# Mutating a minibinder against a Dyadobacter PIN domain protein

The target is a PIN domain-containing protein from Dyadobacter.

Target sequence: MRYFLDTNILLAYLRKHNLVNTLQKYFEDEGGVSQMFTSAVCMAELTSIGIQNNWGEQKMKALNSIEESVLIIKELKKPIIQRYAEIDAFSQDRLPKKPLKCSARNMGKNDLWIAATASVLSATLVTTDKDFDHLNKEFLNVTRFDLN

Starting binder: MLTKEQLVALAQIVQAAYFGFLMKIASGGDDDEEVEILEDLREALRAFRKAIKELFPEEELEEVVEYSEEEEEQ

Here is the predicted structure of the unmutated complex.
């Protein structure tokens, strides 16, 4: 199974948030060998949070361990660029062959890259963000957890 | 001699094990045996990545993106 972890999922592990127990059970229930992905976009967001919060040596060491534990997609190859454009058009109800069944929206730029990358990988997006809900089963599978 | 595909597959298996142990420690605290296994897996993963980079310098560690059946869109 392929999973794409967004910034807030990775952050939950760094902060040892209660969500970690739910995530561990979720991944254990899948069984077998699972591939964990993220992107340079998510790593940039997570690194920025570390700078803003003045993280010390232990937190930065934990960040490096997480960075080593996942496959980081660093290149925005043509298939990802194409998918970004399709998801953006779909989300604005401007993709003629695939009508949107909810209120149109302008997705954030980072969210578009995250969704496009996960979709092209055929990875399940694991997230805490409701802004991906309209894409579920349309471009990719989305498993959303609540932080609270 | 291992092929590129075999090296990448082994690195992915080690990476999955490393992620699993890292998450287990994060959710339940540390056990000395589990921390040792985590460090051994980390060292192994770094060795595989270095070998792949040295043997196949034009290719990165990331898996090539695979298409599915999206061309039809029906």
């Amino acid at each position: 199974m392929r999973y794409f972890l967004d910034t807030n999922i990775l952050l939950a592990y760094l902060r040892k948030h209660n969500l970690v127990n739910t995530l561990q059970k979720y991944f254990e229930d899948e069984g077998g060998v699972s591939q964990m992905f993220t992107s340079a976009v998510c790593m940039a967001e997570l690194t920025s949070i570390g700078i803003q919060n003045n993280w010390g040596e232990q937190k930065m060491k934990a960040l490096n361990s997480i960075e080593e534990s996942v496959l980081i997609i660093k290149e925005l190859k043509k298939p990802i660029i194409q998918r970004y454009a399709e998801i953006d058009a779909f989300s604005q109800d401007r993709l003629p062959k695939k009508p949107l069944k909810c209120s149109a929206r302008n997705m954030g730029k980072n969210d578009l890259w995250i969704a496009a990358t996960a979709s092209v990988l055929s990875a399940t997006l694991v997230t805490t963000d409701k802004d991906f809900d309209h894409l579920n089963k349309e471009f990719l599978n989305v498993t959303r957890f609540d932080l609270n | 001699m291992l092929t590129k595909e075999q090296l990448v597959a082994l690195a992915q298996i080690v990476q999955a094990a490393y992620f699993g142990f890292l998450m287990k420690i994060a959710s339940g605290g540390d056990d000395d045996e589990e921390v040792e296994i985590l460090e051994d897996l980390r060292e192994a993963l770094r060795a595989f990545r270095k070998a792949i980079k040295e043997l196949f310098p034009e290719e990165e560690l990331e898996e090539v993106v695979e298409y599915s059946e999206e061309e039809e869109e029906q």

All structures and effects on binding here were computed, and none has been tested experimentally.

Trial 1. Changing the binder's glutamate 63 to alanine, in helix 3, had no predicted net effect on binding. Glu63 had no steady partner, and alanine only grazed the target's Lys77. Hydrogen bonds gained by binder Glu62 may have offset contacts lost elsewhere. The starting sequence remained the working design.

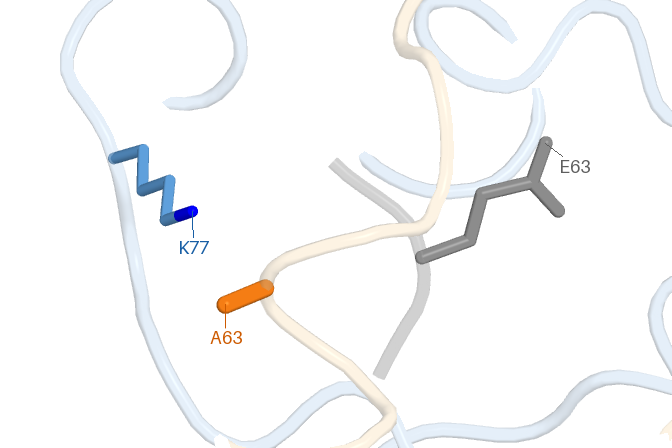
Glutamate 63 to alanine near target Lys77, with the old binder overlaid on the new pose (old side chain gray, new orange, target blue). Only one of the repeated predictions is pictured each time, with dashes for its possible hydrogen bonds; the description keeps to bonds found in a majority of the models.

Trial 2. Glutamine 15 to methionine and leucine 22 to alanine in helix 1 came with leucine 45 to phenylalanine in helix 2 and glutamate 62 to glutamine. The variant was predicted to bind less tightly than the working design and was dropped. It had no reliable pose, but methionine could not have repeated Gln15's hydrogen bond to the target's Val70 backbone, and alanine offered less than Leu22 to target Ser65 and Ile66.

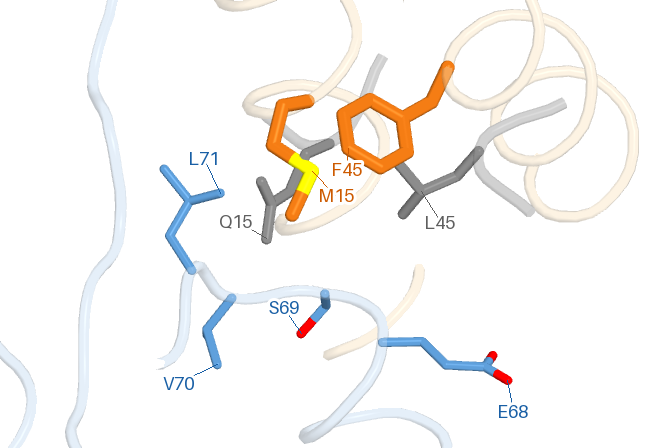
Glutamine 15 to methionine and leucine 45 to phenylalanine, with target residues Glu68 to Leu71.

Trial 3. This combined phenylalanine 19 to glutamate, leucine 22 to proline, leucine 61 to isoleucine and tyrosine 67 to arginine. The modeled complex was likely far looser, with no dependable placement, and the set was discarded. Phe19, in helix 1, had rested against the target's Leu5, Phe27, Met36, Ser69 and Val70. Burying a charge there was probably costly, and proline could have disrupted the helix.

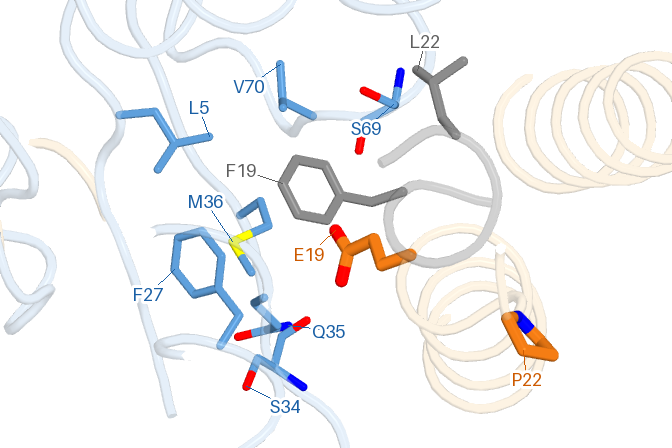
Phenylalanine 19 to glutamate and leucine 22 to proline on the earlier pose, near target Leu5, Phe27, Met36 and Val70.

Trial 4. Following glutamine 12 to leucine in helix 1, the complex was predicted to be more stable. Gln12 had hydrogen-bonded to the target's Gln35, whereas leucine packed against target Leu71, as binder Glu62 now did too. Nonpolar contact with that strand was apparently worth more than the hydrogen bond. Leu12 entered the working design.

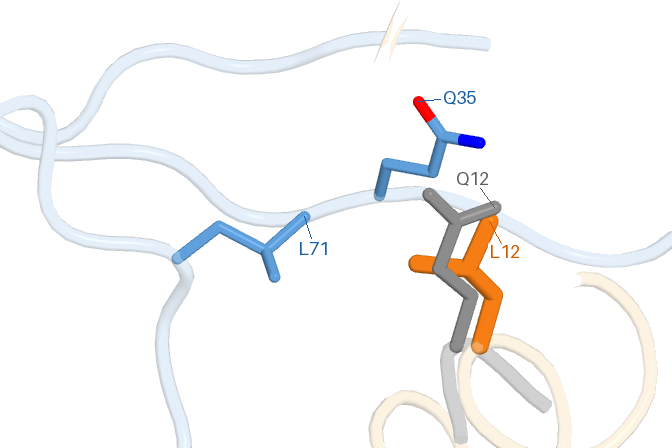
Glutamine 12 to leucine, with target Gln35 and Leu71.

Trial 5. Phenylalanine 19 to tyrosine was joined by glutamate 62 to serine, glutamate 66 to methionine and serine 68 to aspartate. The predicted effect on binding was strongly unfavorable, and none was kept. With no trustworthy pose, the cause was uncertain. Tyrosine's hydroxyl may have crowded the Phe19 site, or helix 3 may have missed Glu62's contacts with target Leu71 and Ile72 and Ser68's hydrogen bond to target Ser122.

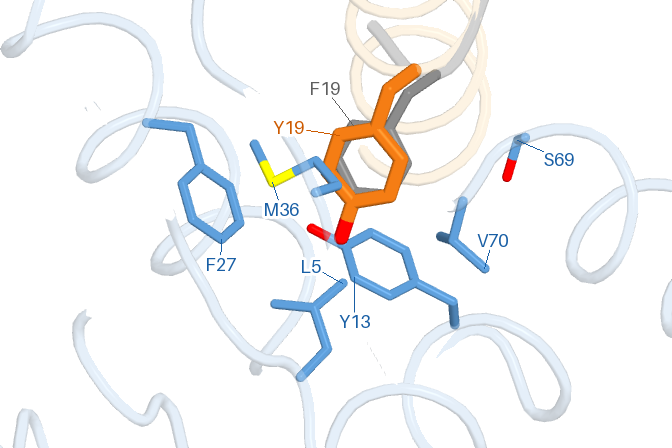
Phenylalanine 19 to tyrosine on the earlier pose, among target Leu5, Tyr13, Phe27, Met36, Ser69 and Val70.

Trial 6. The variant with glutamine 15 to phenylalanine and glutamate 72 to methionine was predicted to bind far less tightly and was rejected. It could not be placed reliably. Glu72 had lacked a steady partner, so suspicion fell on losing Gln15, whose amide had bonded to the backbone of target Ser69 and Val70 as a phenyl ring cannot.

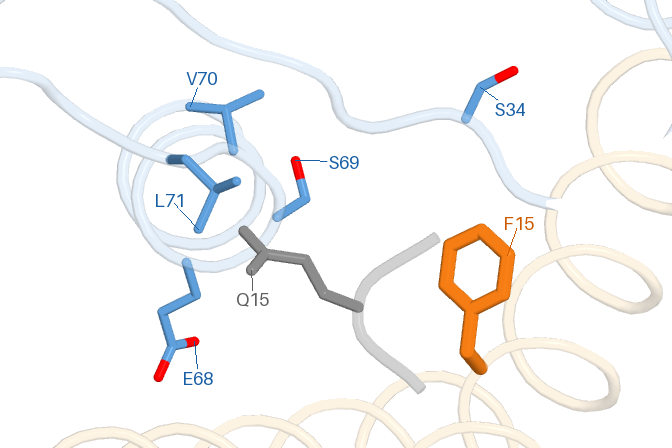
Glutamine 15 to phenylalanine on the earlier pose, beside target residues Glu68 to Leu71.

Trial 7. With alanine 16 to histidine in helix 1 and arginine 49 to lysine in helix 2, the modeled complex was likely no different in strength. Ala16 had only brushed the target's Val33 and Ser34, while histidine packed on both and hydrogen-bonded to the backbone of Gly32 and Ser34. Position 49 stayed marginal. The contacts did not explain the lack of gain, and neither mutation was kept.

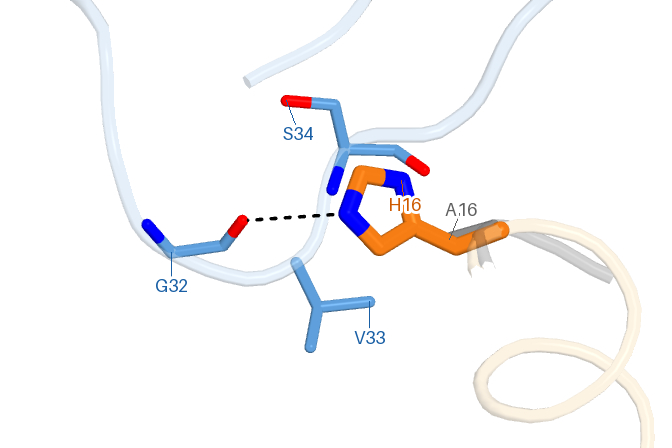
Alanine 16 to histidine, with target Gly32, Val33 and Ser34.

Trial 8. After glutamine 15 to arginine and arginine 42 to methionine, the complex was computed to be much less stable, and both were discarded. No convincing pose emerged. Arg42, in helix 2, had only skimmed target Glu68, so the likelier cause was a long, charged arginine fitting poorly where Gln15 had met the target's backbone.

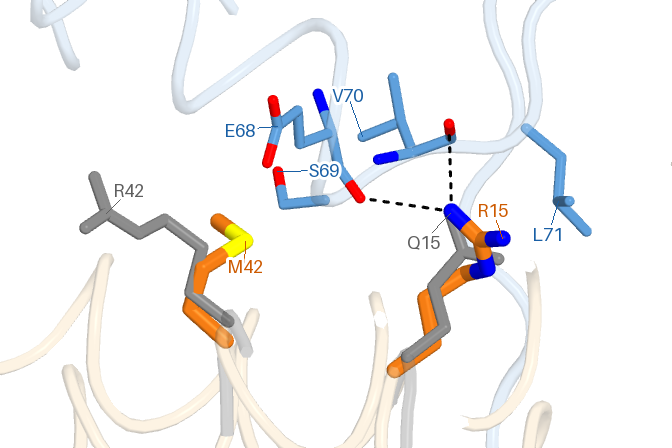
Glutamine 15 to arginine and arginine 42 to methionine, with target residues Glu68 to Leu71.

Trial 9. Leucine 12 to alanine plus alanine 16 to leucine had a strongly unfavorable predicted effect and was dropped. The pose was uncertain. Alanine presumably gave up Leu12's packing on target Leu71, while Leu16 brought bulk toward target Val33 and Ser34 with no side-chain hydrogen bonds.

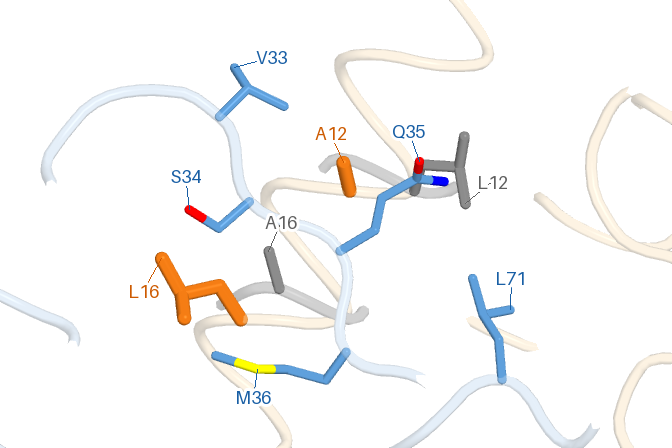
Leucine 12 to alanine and alanine 16 to leucine, near target Val33, Ser34 and Leu71.

Trial 10. This made phenylalanine 19 to histidine, serine 27 to alanine, glutamate 69 to alanine and glutamate 70 to leucine. The variant was predicted to bind more tightly and became the working design. His19 gave up packing on target Leu5, Phe27 and Val70, but hydrogen-bonded to Tyr13 and Ser69, suggesting that the site welcomed a small polar ring. Ala27 made only light contact, while binder Met23 reached target Gln24 and Phe27. In helix 3, where the glutamates had lacked steady partners, Ala69 met target Leu121 and Leu70 met target Pro79 and Val120. The credit could not be divided.

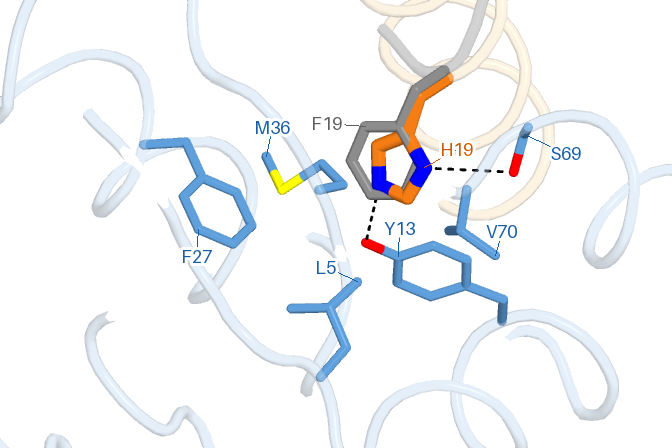
Phenylalanine 19 to histidine, among target Leu5, Tyr13, Phe27, Met36, Ser69 and Val70.

Trial 11. The mutations were leucine 22 to isoleucine, arginine 46 to proline, glutamate 72 to aspartate and glutamate 73 to histidine. The modeled complex was likely far looser, so none was retained. The binder shifted pose, and the mutated positions lost steady contact, including Leu22's packing and the salt bridges from Arg46, Glu72 and Glu73 to target Glu68, Arg2 and Arg83, respectively. Proline may also have distorted helix 2.

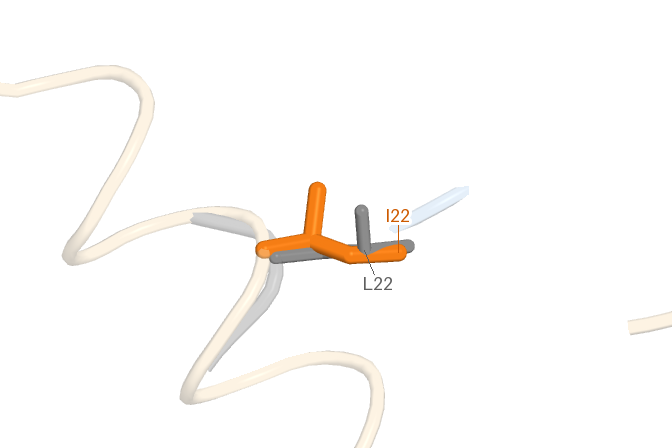
Leucine 22 to isoleucine, with the old binder overlaid on the new pose and no target residue close enough to draw.

Trial 12. Following histidine 19 to tryptophan, alanine 27 to asparagine, glutamate 62 to leucine and glutamate 66 to valine, the complex was predicted to be much less stable, and the set was rejected. Tryptophan reached target Leu5 and Val70 but lacked histidine's hydrogen bonds, and its bulk may explain why binder Met23 and Ala26 lost contacts. Asn27 gained a bond to target Asn21, while Leu62 lost packing on target Leu71 and Val66 lost the salt bridge to Lys77.

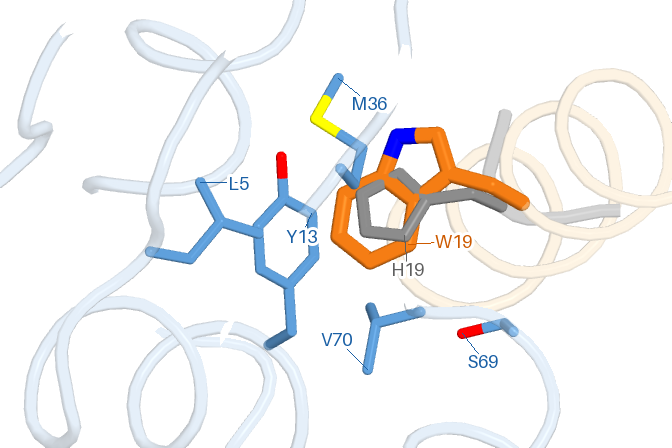
Histidine 19 to tryptophan, with target Leu5, Tyr13, Met36, Ser69 and Val70.

Trial 13. Lysine 24 to asparagine and alanine 27 to tryptophan came with arginine 42 to asparagine and arginine 46 to histidine. The predicted effect was strongly unfavorable, no reliable pose was found, and all were dropped. Both arginines had formed salt bridges to target Glu68, which the shorter, largely neutral replacements were unlikely to preserve. Trp27 may also have crowded the target helix bearing Val20 and Gln24.

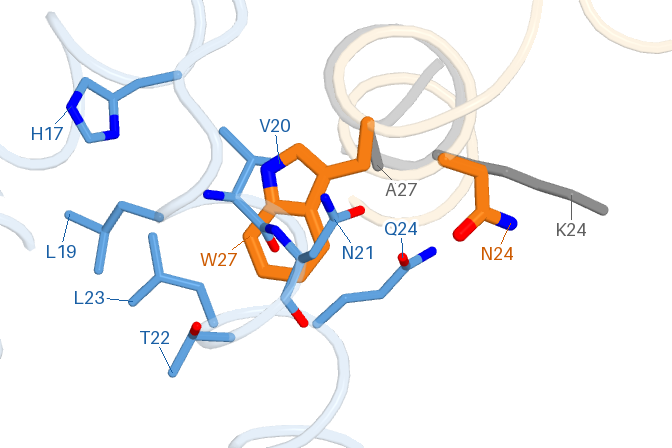
Alanine 27 to tryptophan and lysine 24 to asparagine on the earlier pose, near target Val20, Asn21 and Gln24.

Trial 14. A variant carrying histidine 19 to phenylalanine, alanine 26 to asparagine, alanine 27 to arginine and alanine 69 to tyrosine was predicted to bind less tightly and was set aside. Phe19 packed more widely but could not hydrogen-bond to target Tyr13 or Ser69. Asn26 lost alanine's close fit on target Tyr13 and Val20, and Tyr69 traded target Leu121 for Arg2. Arg27's new bond to target Asn21 apparently did not compensate.

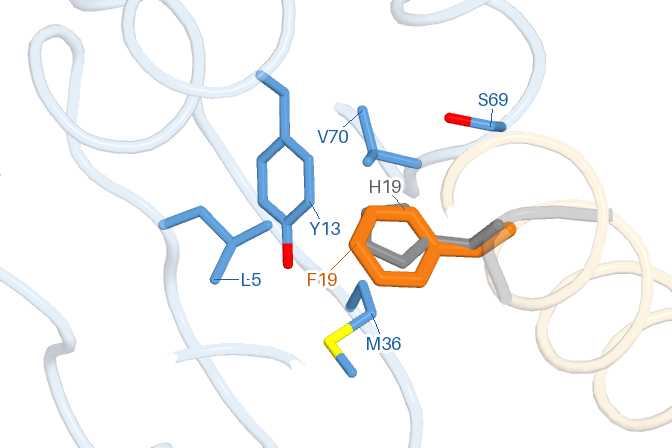
Histidine 19 to phenylalanine, with target Leu5, Tyr13, Met36, Ser69 and Val70.

Trial 15. With alanine 16 to histidine and glycine 20 to methionine, the modeled complex was likely tighter, and both joined the working design. His16 repeated its contacts from trial 7. Met20 packed on target Phe27 where glycine had made no steady contact, and binder Ile13 settled against target Val33. Since His16 had brought no gain earlier, methionine may have mattered more, though its partner mutation and background both differed.

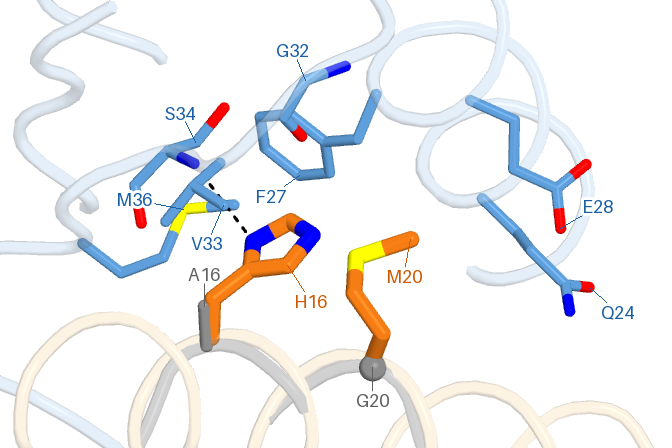
Alanine 16 to histidine and glycine 20 to methionine, near target Phe27, Gly32, Val33 and Ser34.

Trial 16. After methionine 23 to valine, arginine 42 to glutamine, glutamate 62 to aspartate and glutamate 66 to valine, the complex was predicted to be more stable, and all were carried forward. Val23 still packed on target Tyr13 and Gln24 but left Leu23 and Phe27. Gln42 swapped the salt bridge to target Glu68 for a hydrogen bond, and Val66 kept target Ile73 while losing Leu121 and Lys77. Asp62 bonded to the backbone of target Ile72, and binder Tyr18 to target Ser65. Smaller side chains may have let the helices seat better, though no mutation was isolated.

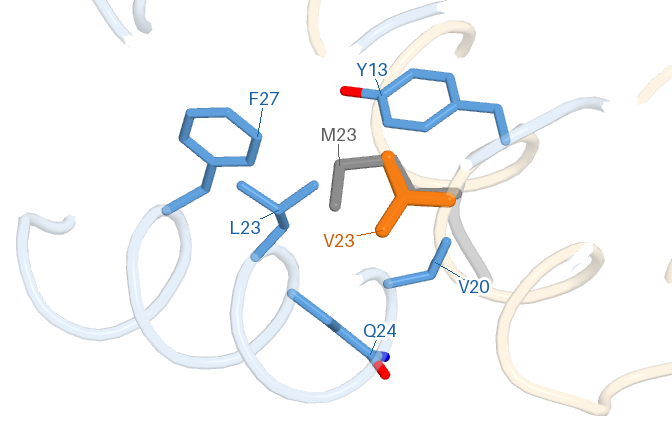
Methionine 23 to valine, with target Tyr13, Val20, Leu23, Gln24 and Phe27.

Trial 17. Isoleucine 13 to arginine with valine 65 to leucine had a strongly unfavorable predicted effect and was not kept. The binder had no dependable pose. Ile13 had packed on target Val33, a poor partner for a charge, and Val65, in helix 3, had sat against target Phe37 and Leu71, where leucine may not have fitted.

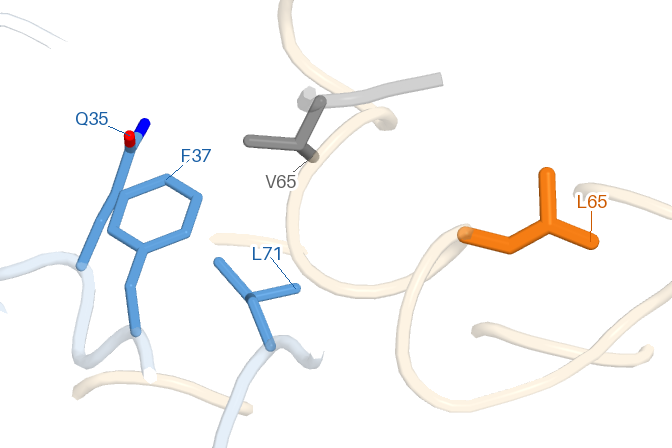
Valine 65 to leucine on the earlier pose, with target Gln35, Phe37 and Leu71.

The best design was the one from trial 16, predicted to bind far better than the start, with a confidently modeled interface.

Final binder: MLTKEQLVALALIVQHAYHMFLVKIAAGGDDDEEVEILEDLQEALRAFRKAIKELFPEEELDEVVVYSALEEEQ

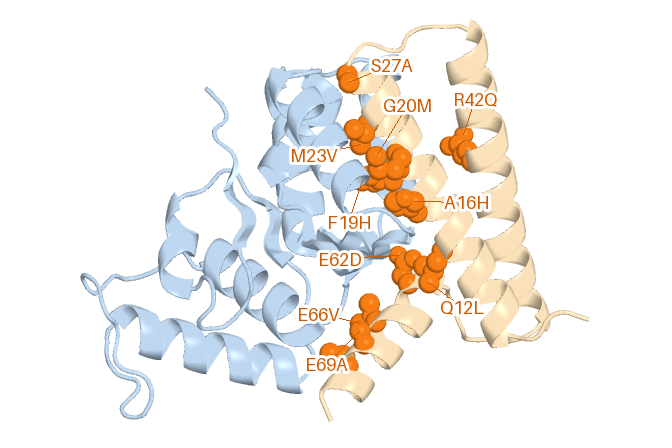
The final complex, with the target pale blue, the binder pale orange and side chains that differ from the start as orange spheres.

The predictions favor a binder whose helix 1 mixes nonpolar packing with well-placed hydrogen bonds. Leu12, Ile13, Met20 and Leu22 covered the target's Leu71, Val33, Phe27 and Ile66, respectively. Gln15 and His16 bonded to the target's backbone, Tyr18 to its Ser65, and His19 to its Tyr13 and Ser69. Compact residues at binder positions 23, 26 and 27 suited the surface from target Tyr13 to Gln24.

In helix 2, the models favor hydrogen-bond donors facing target Glu68, including the salt bridge from Arg46. In helix 3, they favor nonpolar Leu61, Val65, Val66 and Leu70 against the target's Leu71, Phe37, Ile73 and Val120, with acidic Asp62, Glu72 and Glu73 reaching its Ile72 backbone, Arg2 and Ser122.

The predictions argue against replacing binder Gln15, Leu22 or Arg46, putting a charge at 13 or 19, placing large side chains at 19 or 27, or adding proline to a helix. Those warnings all came from combined mutations, so they are less certain than the predicted gain from Leu12, which was tested alone.